The target was a bacterial PPOX class F420-dependent oxidoreductase of the TIGR03668 family.

Target sequence: MEISAAVQHFIHSHVVARLATAGDDRQPHVIPFCYAFDGMSFYFVVDEKPKRQTGKPLKRIRNMLENPQVALVIDDYADDWSQLAYVMVRGEAAVVEDEEEYQRALGLLRDRYQQYHSMTLTFPHNAMIRITPRKVNAWGKIGESAGE

Starting binder sequence: MERPLTAEDFERFRSEIEEAKERGGLEGALETAQNIRKNLLKRLNEENYDVHPEIFSRVIKRWIKKFEEEIAQ

This is the structural model for those sequences.
Amino acid sequence: MEISAAVQHFIHSHVVARLATAGDDRQPHVIPFCYAFDGMSFYFVVDEKPKRQTGKPLKRIRNMLENPQVALVIDDYADDWSQLAYVMVRGEAAVVEDEEEYQRALGLLRDRYQQYHSMTLTFPHNAMIRITPRKVNAWGKIGESAGE
Amino acid sequence: MERPLTAEDFERFRSEIEEAKERGGLEGALETAQNIRKNLLKRLNEENYDVHPEIFSRVIKRWIKKFEEEIAQ
Repeated sequence: MEISAAVQHFIHSHVVARLATAGDDRQPHVIPFCYAFDGMSFYFVVDEKPKRQTGKPLKRIRNMLENPQVALVIDDYADDWSQLAYVMVRGEAAVVEDEEEYQRALGLLRDRYQQYHSMTLTFPHNAMIRITPRKVNAWGKIGESAGE
Repeated sequence: MERPLTAEDFERFRSEIEEAKERGGLEGALETAQNIRKNLLKRLNEENYDVHPEIFSRVIKRWIKKFEEEIAQ
């Protein structure tokens, strides 16, 4: 899959996306998430500890194990609607099972989010998720000018 | 209901496999990894909602495949 330079810049210039998942119960789950993109795949790491009394796994992780089809969106909103833009990605999620890939992805995340440097994140207990893009839709004012 | 698996549990599994390799070579490591994975897979049918048995099982399956390939060479 080829992703244009303008779309890649849009992805790299943003810091939060919205992730949609659904499992066997067909219940949609949508949450904000922090990501890294290496030109081929998106990565995020699960940094939340199970709640002590429930032990229940995070819904997004259970969903992805049951159904790897996911979507994410990155967008700009402004009251001047001529400035609206979004990138939507439909893709396939997988838990990273290779330790070298895990550590590389963690490095990418730590380069973008300083908060991860102070966290203990351990392969494979803190799951790393790879999202492989299958379809990318871009709309609106992509390719924001450099004079921000 | 069994307690959730921890990062320390994974390190214990890794150590058990390495010790089995020291005692019985690749075939010892393979047998131990298969037994650990079998026990992890039994937990997937429990209503504990812990995803770590599945995640650990997938990592260990990858190691099993590597052991099998090395033995076949």

All structures and binding outcomes described here were predicted by computation, and none was measured.

The first design carried Leu5→Met, Arg14→Gly and Phe56→Tyr on the binder; predicted affinity fell sharply relative to the starting sequence, which remained the incumbent. Originally, the backbone of loop residue Leu5 hydrogen-bonded to target His125, Arg14 in helix 1 formed a salt bridge with target Glu99, and Phe56 in helix 3 rested against target Pro124 and His125. The variant could not be placed reliably. Glycine removes the charge and weakens helices, making it a plausible but unproven cause.

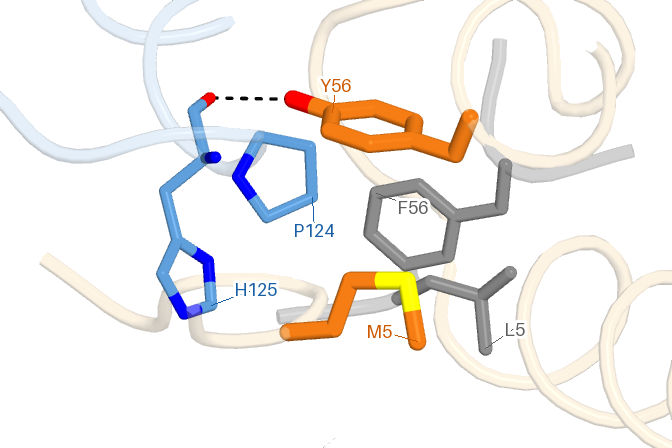
Binder changes Phe56→Tyr and Leu5→Met near target Pro124 and His125, with old side chains in gray, new ones in orange and target residues in blue. Only one of the repeated predictions is pictured each time, with dashes for its possible hydrogen bonds; the discussion ignores those that don't recur across predictions.

Under Glu2→Pro, predicted binding was essentially unaffected, and the incumbent was kept. Neither residue at this N-terminal loop position made lasting contact with the target. Binder Tyr49 lost its packing against target Arg62 at no evident cost, suggesting that this contact was dispensable.

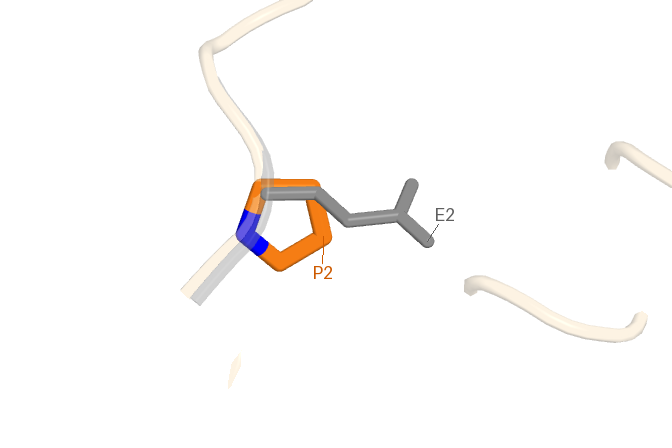
Binder change Glu2→Pro, with no target residue near enough to be drawn.

The combination of Asn48→Ser, His52→Val and Ile55→Trp was predicted to make a much poorer binder and was discarded. Loop residue Asn48 had no stable partner, but in helix 3, His52 had packed against target His125 and hydrogen-bonded to it, including its backbone, while Ile55 had touched target strand residue Val95. No dependable binding mode emerged. Valine cannot supply those hydrogen bonds, and tryptophan may have been too bulky to replace isoleucine.

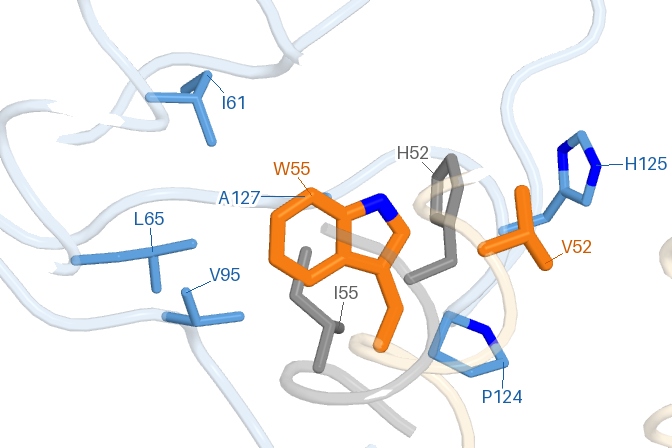
Binder changes Ile55→Trp and His52→Val among target Ile61, Leu65, Val95, Pro124, His125 and Ala127.

After Ala7→Gln, Tyr49→Trp and Asp50→Tyr, predicted affinity was far lower, so the incumbent stood. Ala7 in helix 1 had lain against target Thr122 and His125, loop residue Tyr49 had met target Arg62, and Asp50 had made no persistent contact. The variant's position on the target was uncertain. Each change enlarged a side chain, so crowding was possible, perhaps where the small alanine approached the target loop.

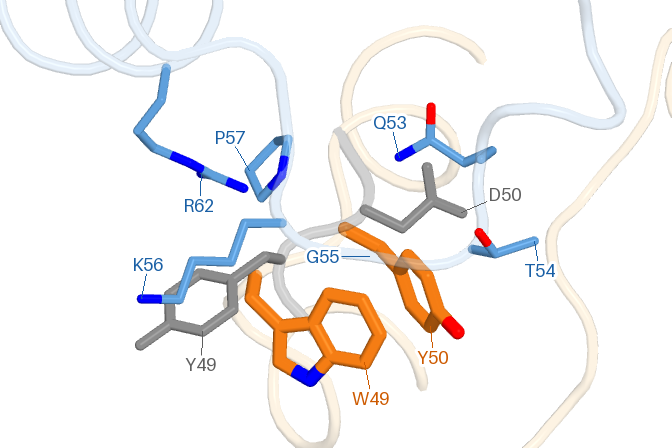
Binder changes Tyr49→Trp and Asp50→Tyr beside target Gln53 to Pro57 and Arg62.

With Leu5→Met and Tyr49→Ile, predicted affinity decreased relative to the incumbent, and neither change was retained. Met5 preserved the hydrogen bond to target His125, as might be expected of a bond made through the backbone. Ile49 packed against target Thr54 instead of Arg62. A branched aliphatic group may have suited this loop position less well than a flat ring, although the methionine could also have contributed.

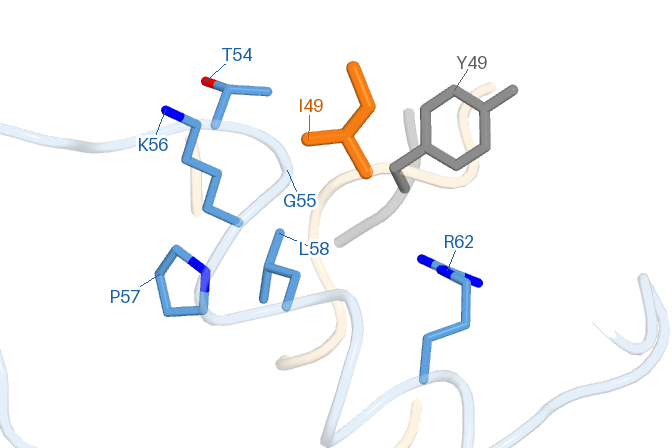
Binder change Tyr49→Ile near target Thr54 to Leu58 and Arg62.

Under Pro4→Ala and Phe10→Leu, predicted binding was much worse, and the design was dropped. Pro4 had no regular target partner, whereas Phe10 in helix 1 had packed against target Pro124. The variant gave no trustworthy complex. Aromatic rings stack favorably on proline, so losing the ring offered one explanation, and loosening the binder's N-terminal loop offered another.

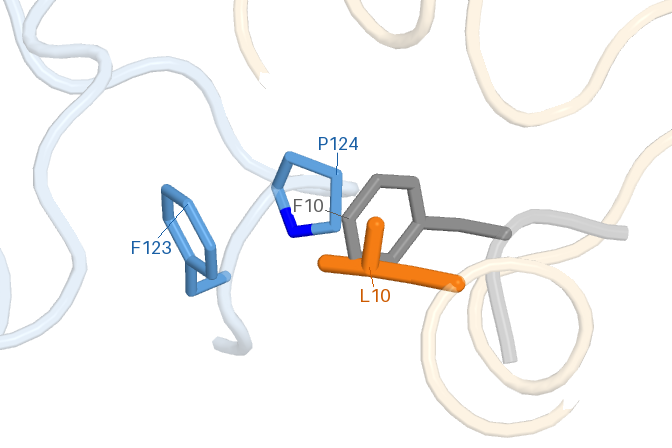
Binder change Phe10→Leu beside target Phe123 and Pro124.

Introducing Glu11→Tyr, Arg58→Tyr and Arg62→Ile gave what was predicted to be a far weaker binder, leaving the incumbent in place. Glu11 had only grazed target Phe123. Both helix 3 arginines had lain along target Glu97, and binder Arg62 had also formed a salt bridge with target Asp98. The new complex could not be modelled with confidence. Two largely hydrophobic side chains were probably a poor match for this acidic loop.

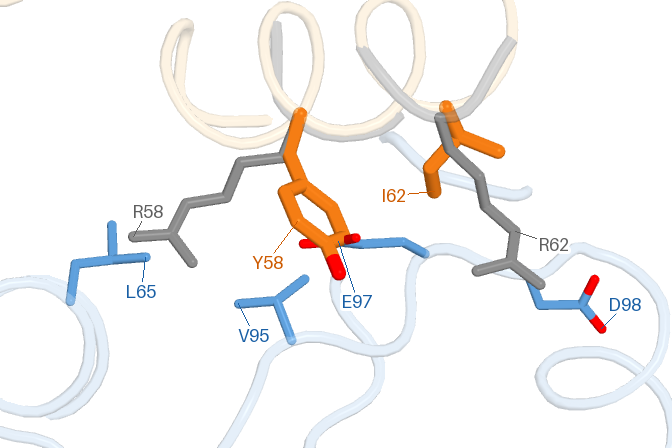
Binder changes Arg58→Tyr and Arg62→Ile, with the variant laid onto the earlier design's pose, near target Leu65, Val95, Glu97 and Asp98.

After Thr6→Ala and Glu54→Asp, predicted affinity was much lower, and both changes were set aside. Loop residue Thr6 had brushed target His125, and Glu54 in helix 3 had packed against target helix residue Leu65. No reliable placement was obtained, and these modest contacts did not explain so large a loss. Threonine often caps the start of a helix, so Ala6 might have unsettled helix 1.

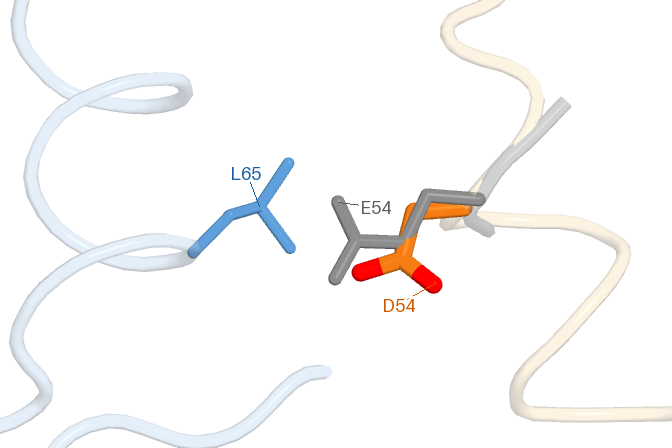
Binder change Glu54→Asp beside target Leu65.

The next variant carried Leu41→Lys, His52→Tyr and Phe56→Tyr; predicted affinity increased, and it became the incumbent. Position 41 in helix 2 stayed clear of the target. Tyr52 gave up the histidine's hydrogen bonds but still packed against target His125, while Tyr56 kept a ring on target Pro124 and added a hydrogen bond to His125. The backbone bond to that histidine passed from binder Leu5 to Ala7. Tyrosine's combination of ring and hydroxyl plausibly suited this loop, although no single change could be credited. The result also suggested that Tyr56 alone had not caused the first design's decline.

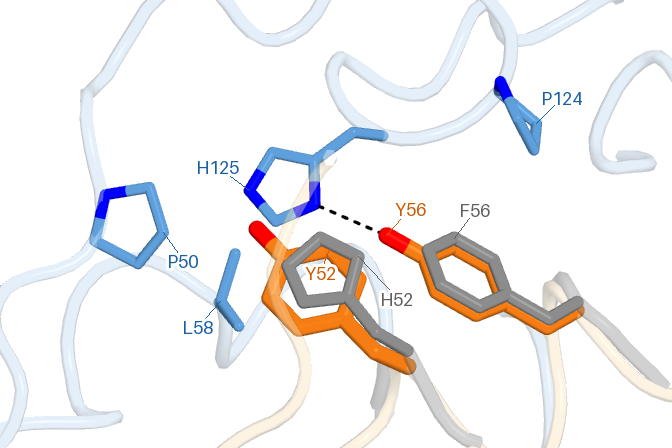
Binder changes His52→Tyr and Phe56→Tyr near target Pro50, Leu58, Pro124 and His125.

Under Ala7→Val, Glu54→Arg and Lys66→Leu, predicted binding was far worse, and the incumbent was retained. Val7 touched target Pro50 and His125 but lacked the alanine's backbone hydrogen bond. Arg54 still met target Leu65, while Leu66 lost the lysine's marginal contact with target Asp98. Binder Phe10 left target Phe123 for His125, which also gained contacts with binder Glu11 and Tyr56 but lost Tyr52. The bridge from binder Arg14 to target Glu99 broke. The larger valine may have displaced helix 1, though its effect was not isolated.

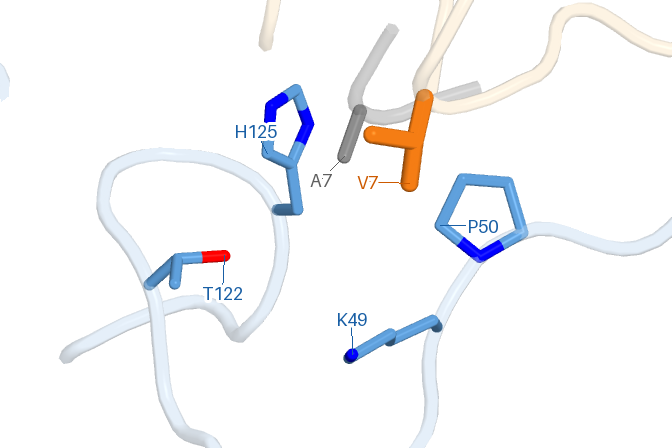
Binder change Ala7→Val near target Lys49, Pro50, Thr122 and His125.

Tyr49→Phe was predicted to be roughly neutral and was not adopted. The phenylalanine packed against target Gly55, whereas the tyrosine had met target Arg62. Neither the hydroxyl nor that particular partner therefore seemed essential at this binder loop position.

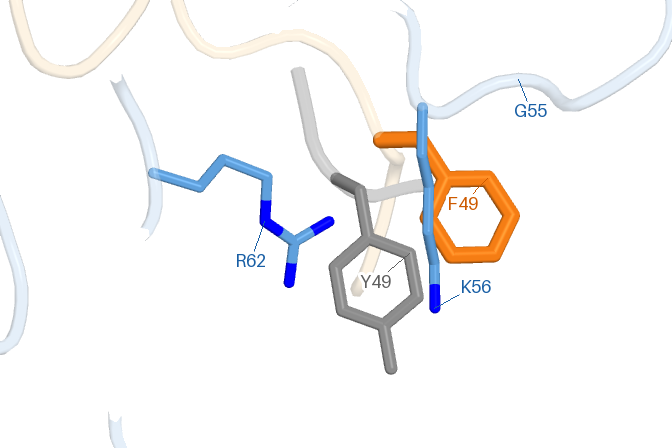
Binder change Tyr49→Phe near target Gly55, Lys56 and Arg62.

After Ser57→Ala and Arg62→His, predicted affinity was higher, and both helix 3 changes entered the incumbent. Position 57 made no sustained target contact with either residue. His62 packed against target Glu97 and Asp98, giving up the arginine's salt bridge to the latter. That bridge was evidently not required. Histidine may have provided a compact polar fit to the acidic loop, or alanine may have stabilized the helix; the design did not separate these effects.

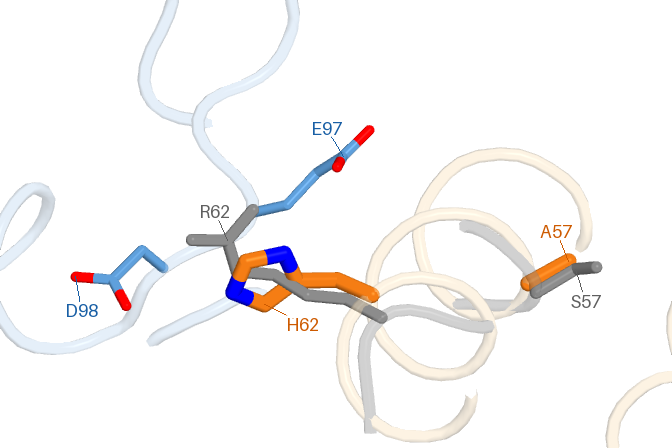
Binder changes Arg62→His and Ser57→Ala near target Glu97 and Asp98.

In the variant bearing Leu5→Trp and Arg14→Tyr, predicted affinity dropped steeply relative to the incumbent, which was kept. Leu5 had lightly touched target His125 and Arg14 had paired with target Glu99, but neither aromatic replacement found a stable partner. The binder shifted, losing the Ala7 backbone bond and the contact of Phe10 with target Phe123, while Phe10 and Glu11 moved onto target His125. Removing the salt bridge may have released one anchor of helix 1.

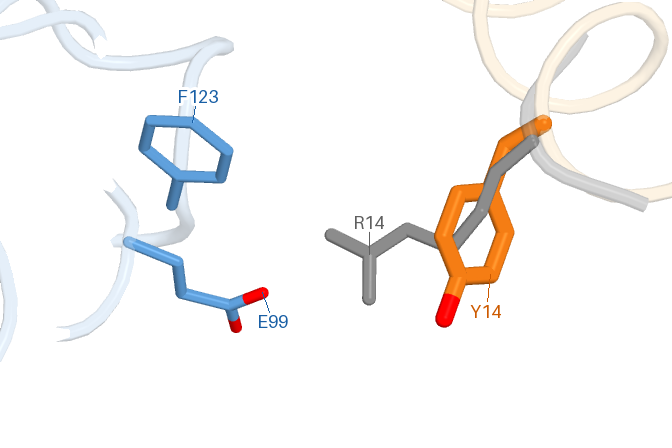
Binder change Arg14→Tyr near target Glu99 and Phe123.

Under Leu5→Arg, Phe10→Trp and Glu54→Tyr, predicted binding was much poorer, and the design was not pursued. In the incumbent, Leu5 skimmed target His125, Phe10 sat against target Phe123 and Pro124, and Glu54 met target Leu65. The variant had no well-defined binding mode. If position 10 was responsible, aromatic character alone was insufficient, and the site preferred the dimensions of phenylalanine.

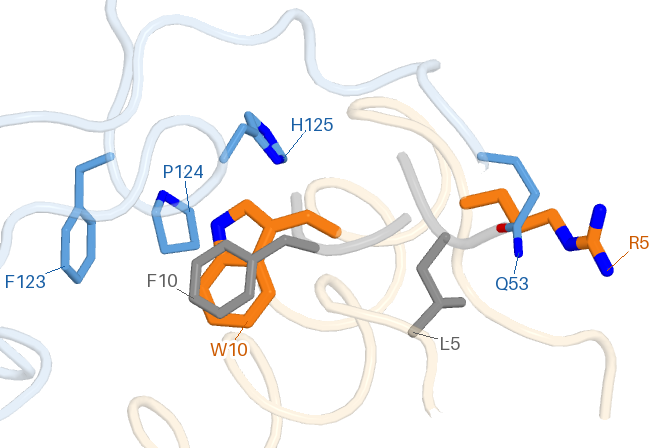
Binder changes Phe10→Trp and Leu5→Arg near target Gln53, Phe123, Pro124 and His125.

The pairing of Glu54→Arg and Ile55→Val yielded a far weaker predicted binder and was rejected. Arg54 maintained contact with target Leu65. Ile55 had lightly touched target Ile61, Val95, Pro124 and Ala127, whereas Val55 settled against Val95. The binder moved, with Phe10, Glu11 and Tyr52 forming new contacts to target His125, but the Ala7 backbone bond, the Phe10 contact with target Phe123 and the Arg14 salt bridge were lost. Valine may have underfilled the hydrophobic patch, or the charge reversal near target Arg62 may have been unfavorable.

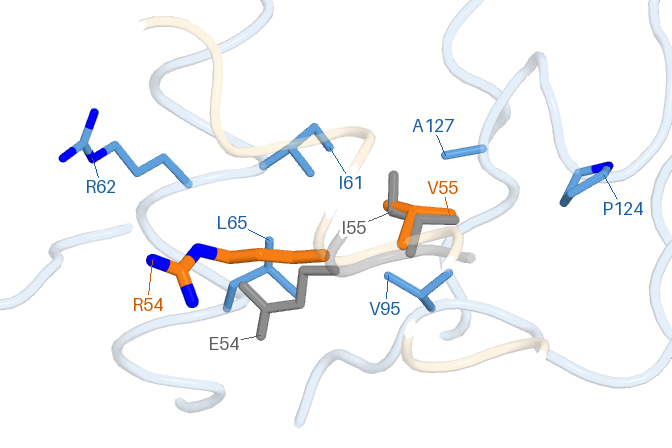
Binder changes Ile55→Val and Glu54→Arg among target Ile61, Arg62, Leu65, Val95, Pro124 and Ala127.

After Met1→Gly, Glu54→Asn and His62→Arg, predicted affinity was far lower, and the incumbent remained. Gly1 lost the methionine's contact with target Thr54, and Asn54 no longer reached target Leu65, which binder Tyr52 now touched. The restored arginine regained its salt bridge with target Asp98. Nevertheless, the binder slid so that Phe10 and Glu11 engaged target His125, while Ala7 lost its backbone bond, Phe10 left target Phe123 and Tyr49 left target Arg62. Recovering the charge pair apparently did not compensate for this rearrangement.

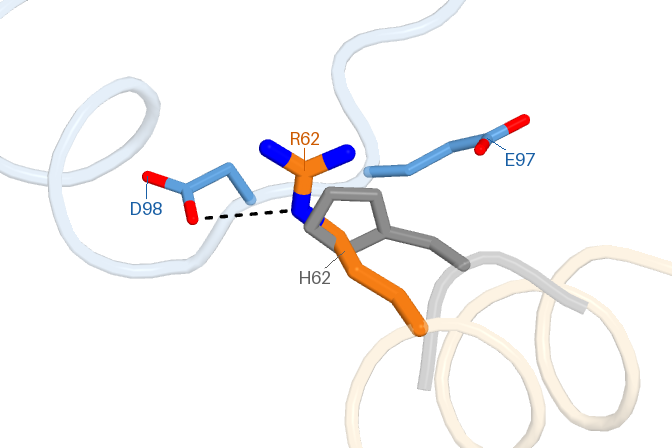
Binder change His62→Arg beside target Glu97 and Asp98.

With Glu54→Asp alone, predicted affinity approximately matched that of the incumbent, which was not replaced. The shorter side chain kept both the negative charge and the contact with target Leu65. This pointed toward Thr6→Ala as the cause of the earlier loss involving Asp54, although the surrounding binder sequence had since changed.

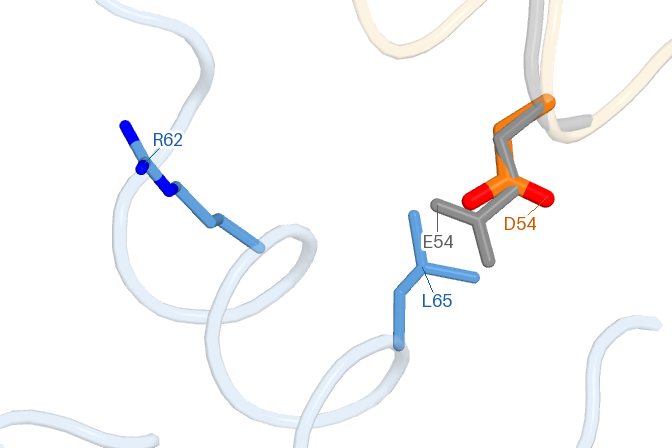
Binder change Glu54→Asp near target Arg62 and Leu65.

Under Pro53→Ala, predicted binding was better, and this design became the incumbent. Neither residue made steady contact with the target, but nearby binder Ile55 now packed against target Pro124. The benefit was therefore probably indirect: removing proline's backbone constraint near the start of helix 3 may have let the isoleucine seat more closely.

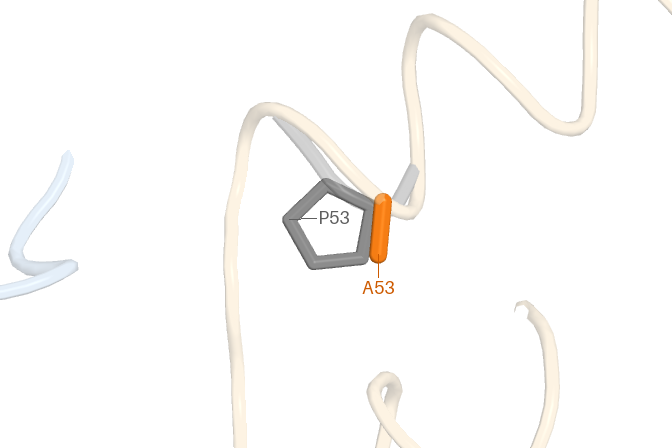
Binder change Pro53→Ala, with no target residue within drawing range.

The design combining Pro4→Leu, Phe10→Leu and Lys66→Ala was predicted to be a much weaker binder and was not kept. Leu4 gained a contact with target Gln53 that proline had lacked. However, Leu10 retained only target Pro124, losing Phe123, and Ala66 abolished the salt bridge that Lys66 had by then formed with target Asp98. Binder Val59 also parted from target Glu97. The new peripheral contact apparently failed to offset losses at both the hydrophobic and acidic sites.

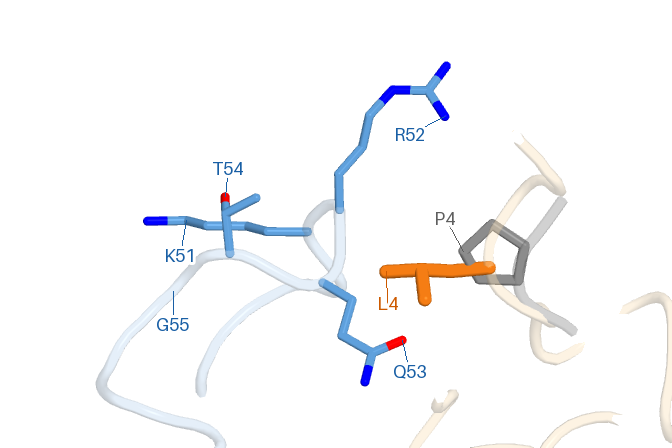
Binder change Pro4→Leu beside target Lys51 to Gly55.

The best design overall carried Leu41→Lys, His52→Tyr, Pro53→Ala, Phe56→Tyr, Ser57→Ala and Arg62→His. It was predicted to bind far better than the starting design, with a confidently modelled interface.

Final binder sequence: MERPLTAEDFERFRSEIEEAKERGGLEGALETAQNIRKNLKKRLNEENYDVYAEIYARVIKHWIKKFEEEIAQ

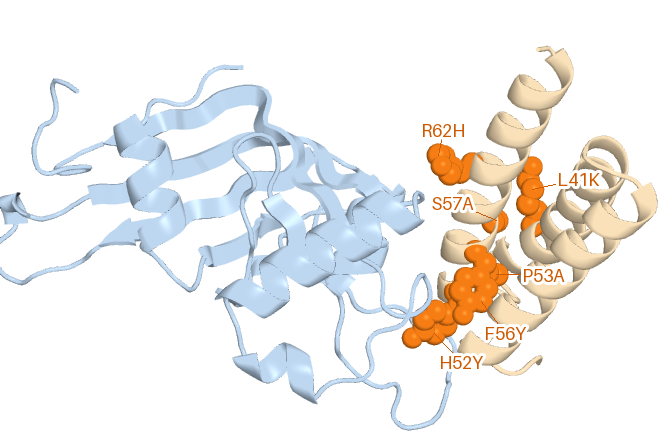
The final complex, with the target in pale blue, the binder in pale orange and side chains differing from the start as orange spheres.

Taken together, the predictions favored a binder that enclosed the target loop from Phe123 to His125 between helices 1 and 3. The preferred arrangement placed a small Ala7 with its backbone bonded to target His125, Phe10 against target Phe123 and Pro124, and Tyr52 and Tyr56 around the histidine. Aliphatic Ile55 and Val59 completed the packing on target Pro124. Away from the contact surface, alanine was favored over proline at binder position 53.

The target's acidic stretch favored basic or polar partners: binder Arg14 for Glu99, Lys66 for Asp98, Arg58 along Glu97, and His62 against both Glu97 and Asp98. Binder position 54, beside target Leu65, accepted either acidic residue, and position 49 accepted tyrosine or phenylalanine. Binder Glu46 added a salt bridge to target Arg62.

The predictions disfavored designs that enlarged Ala7, resized Phe10 or Ile55, removed the acid at position 54, or put hydrophobic residues or glycine opposite the acidic stretch. Because those changes always came with others, each warning remained provisional. Rearrangements that drew binder Phe10 from target Phe123 onto His125 consistently accompanied much weaker predicted binding, even when they brought new hydrogen bonds.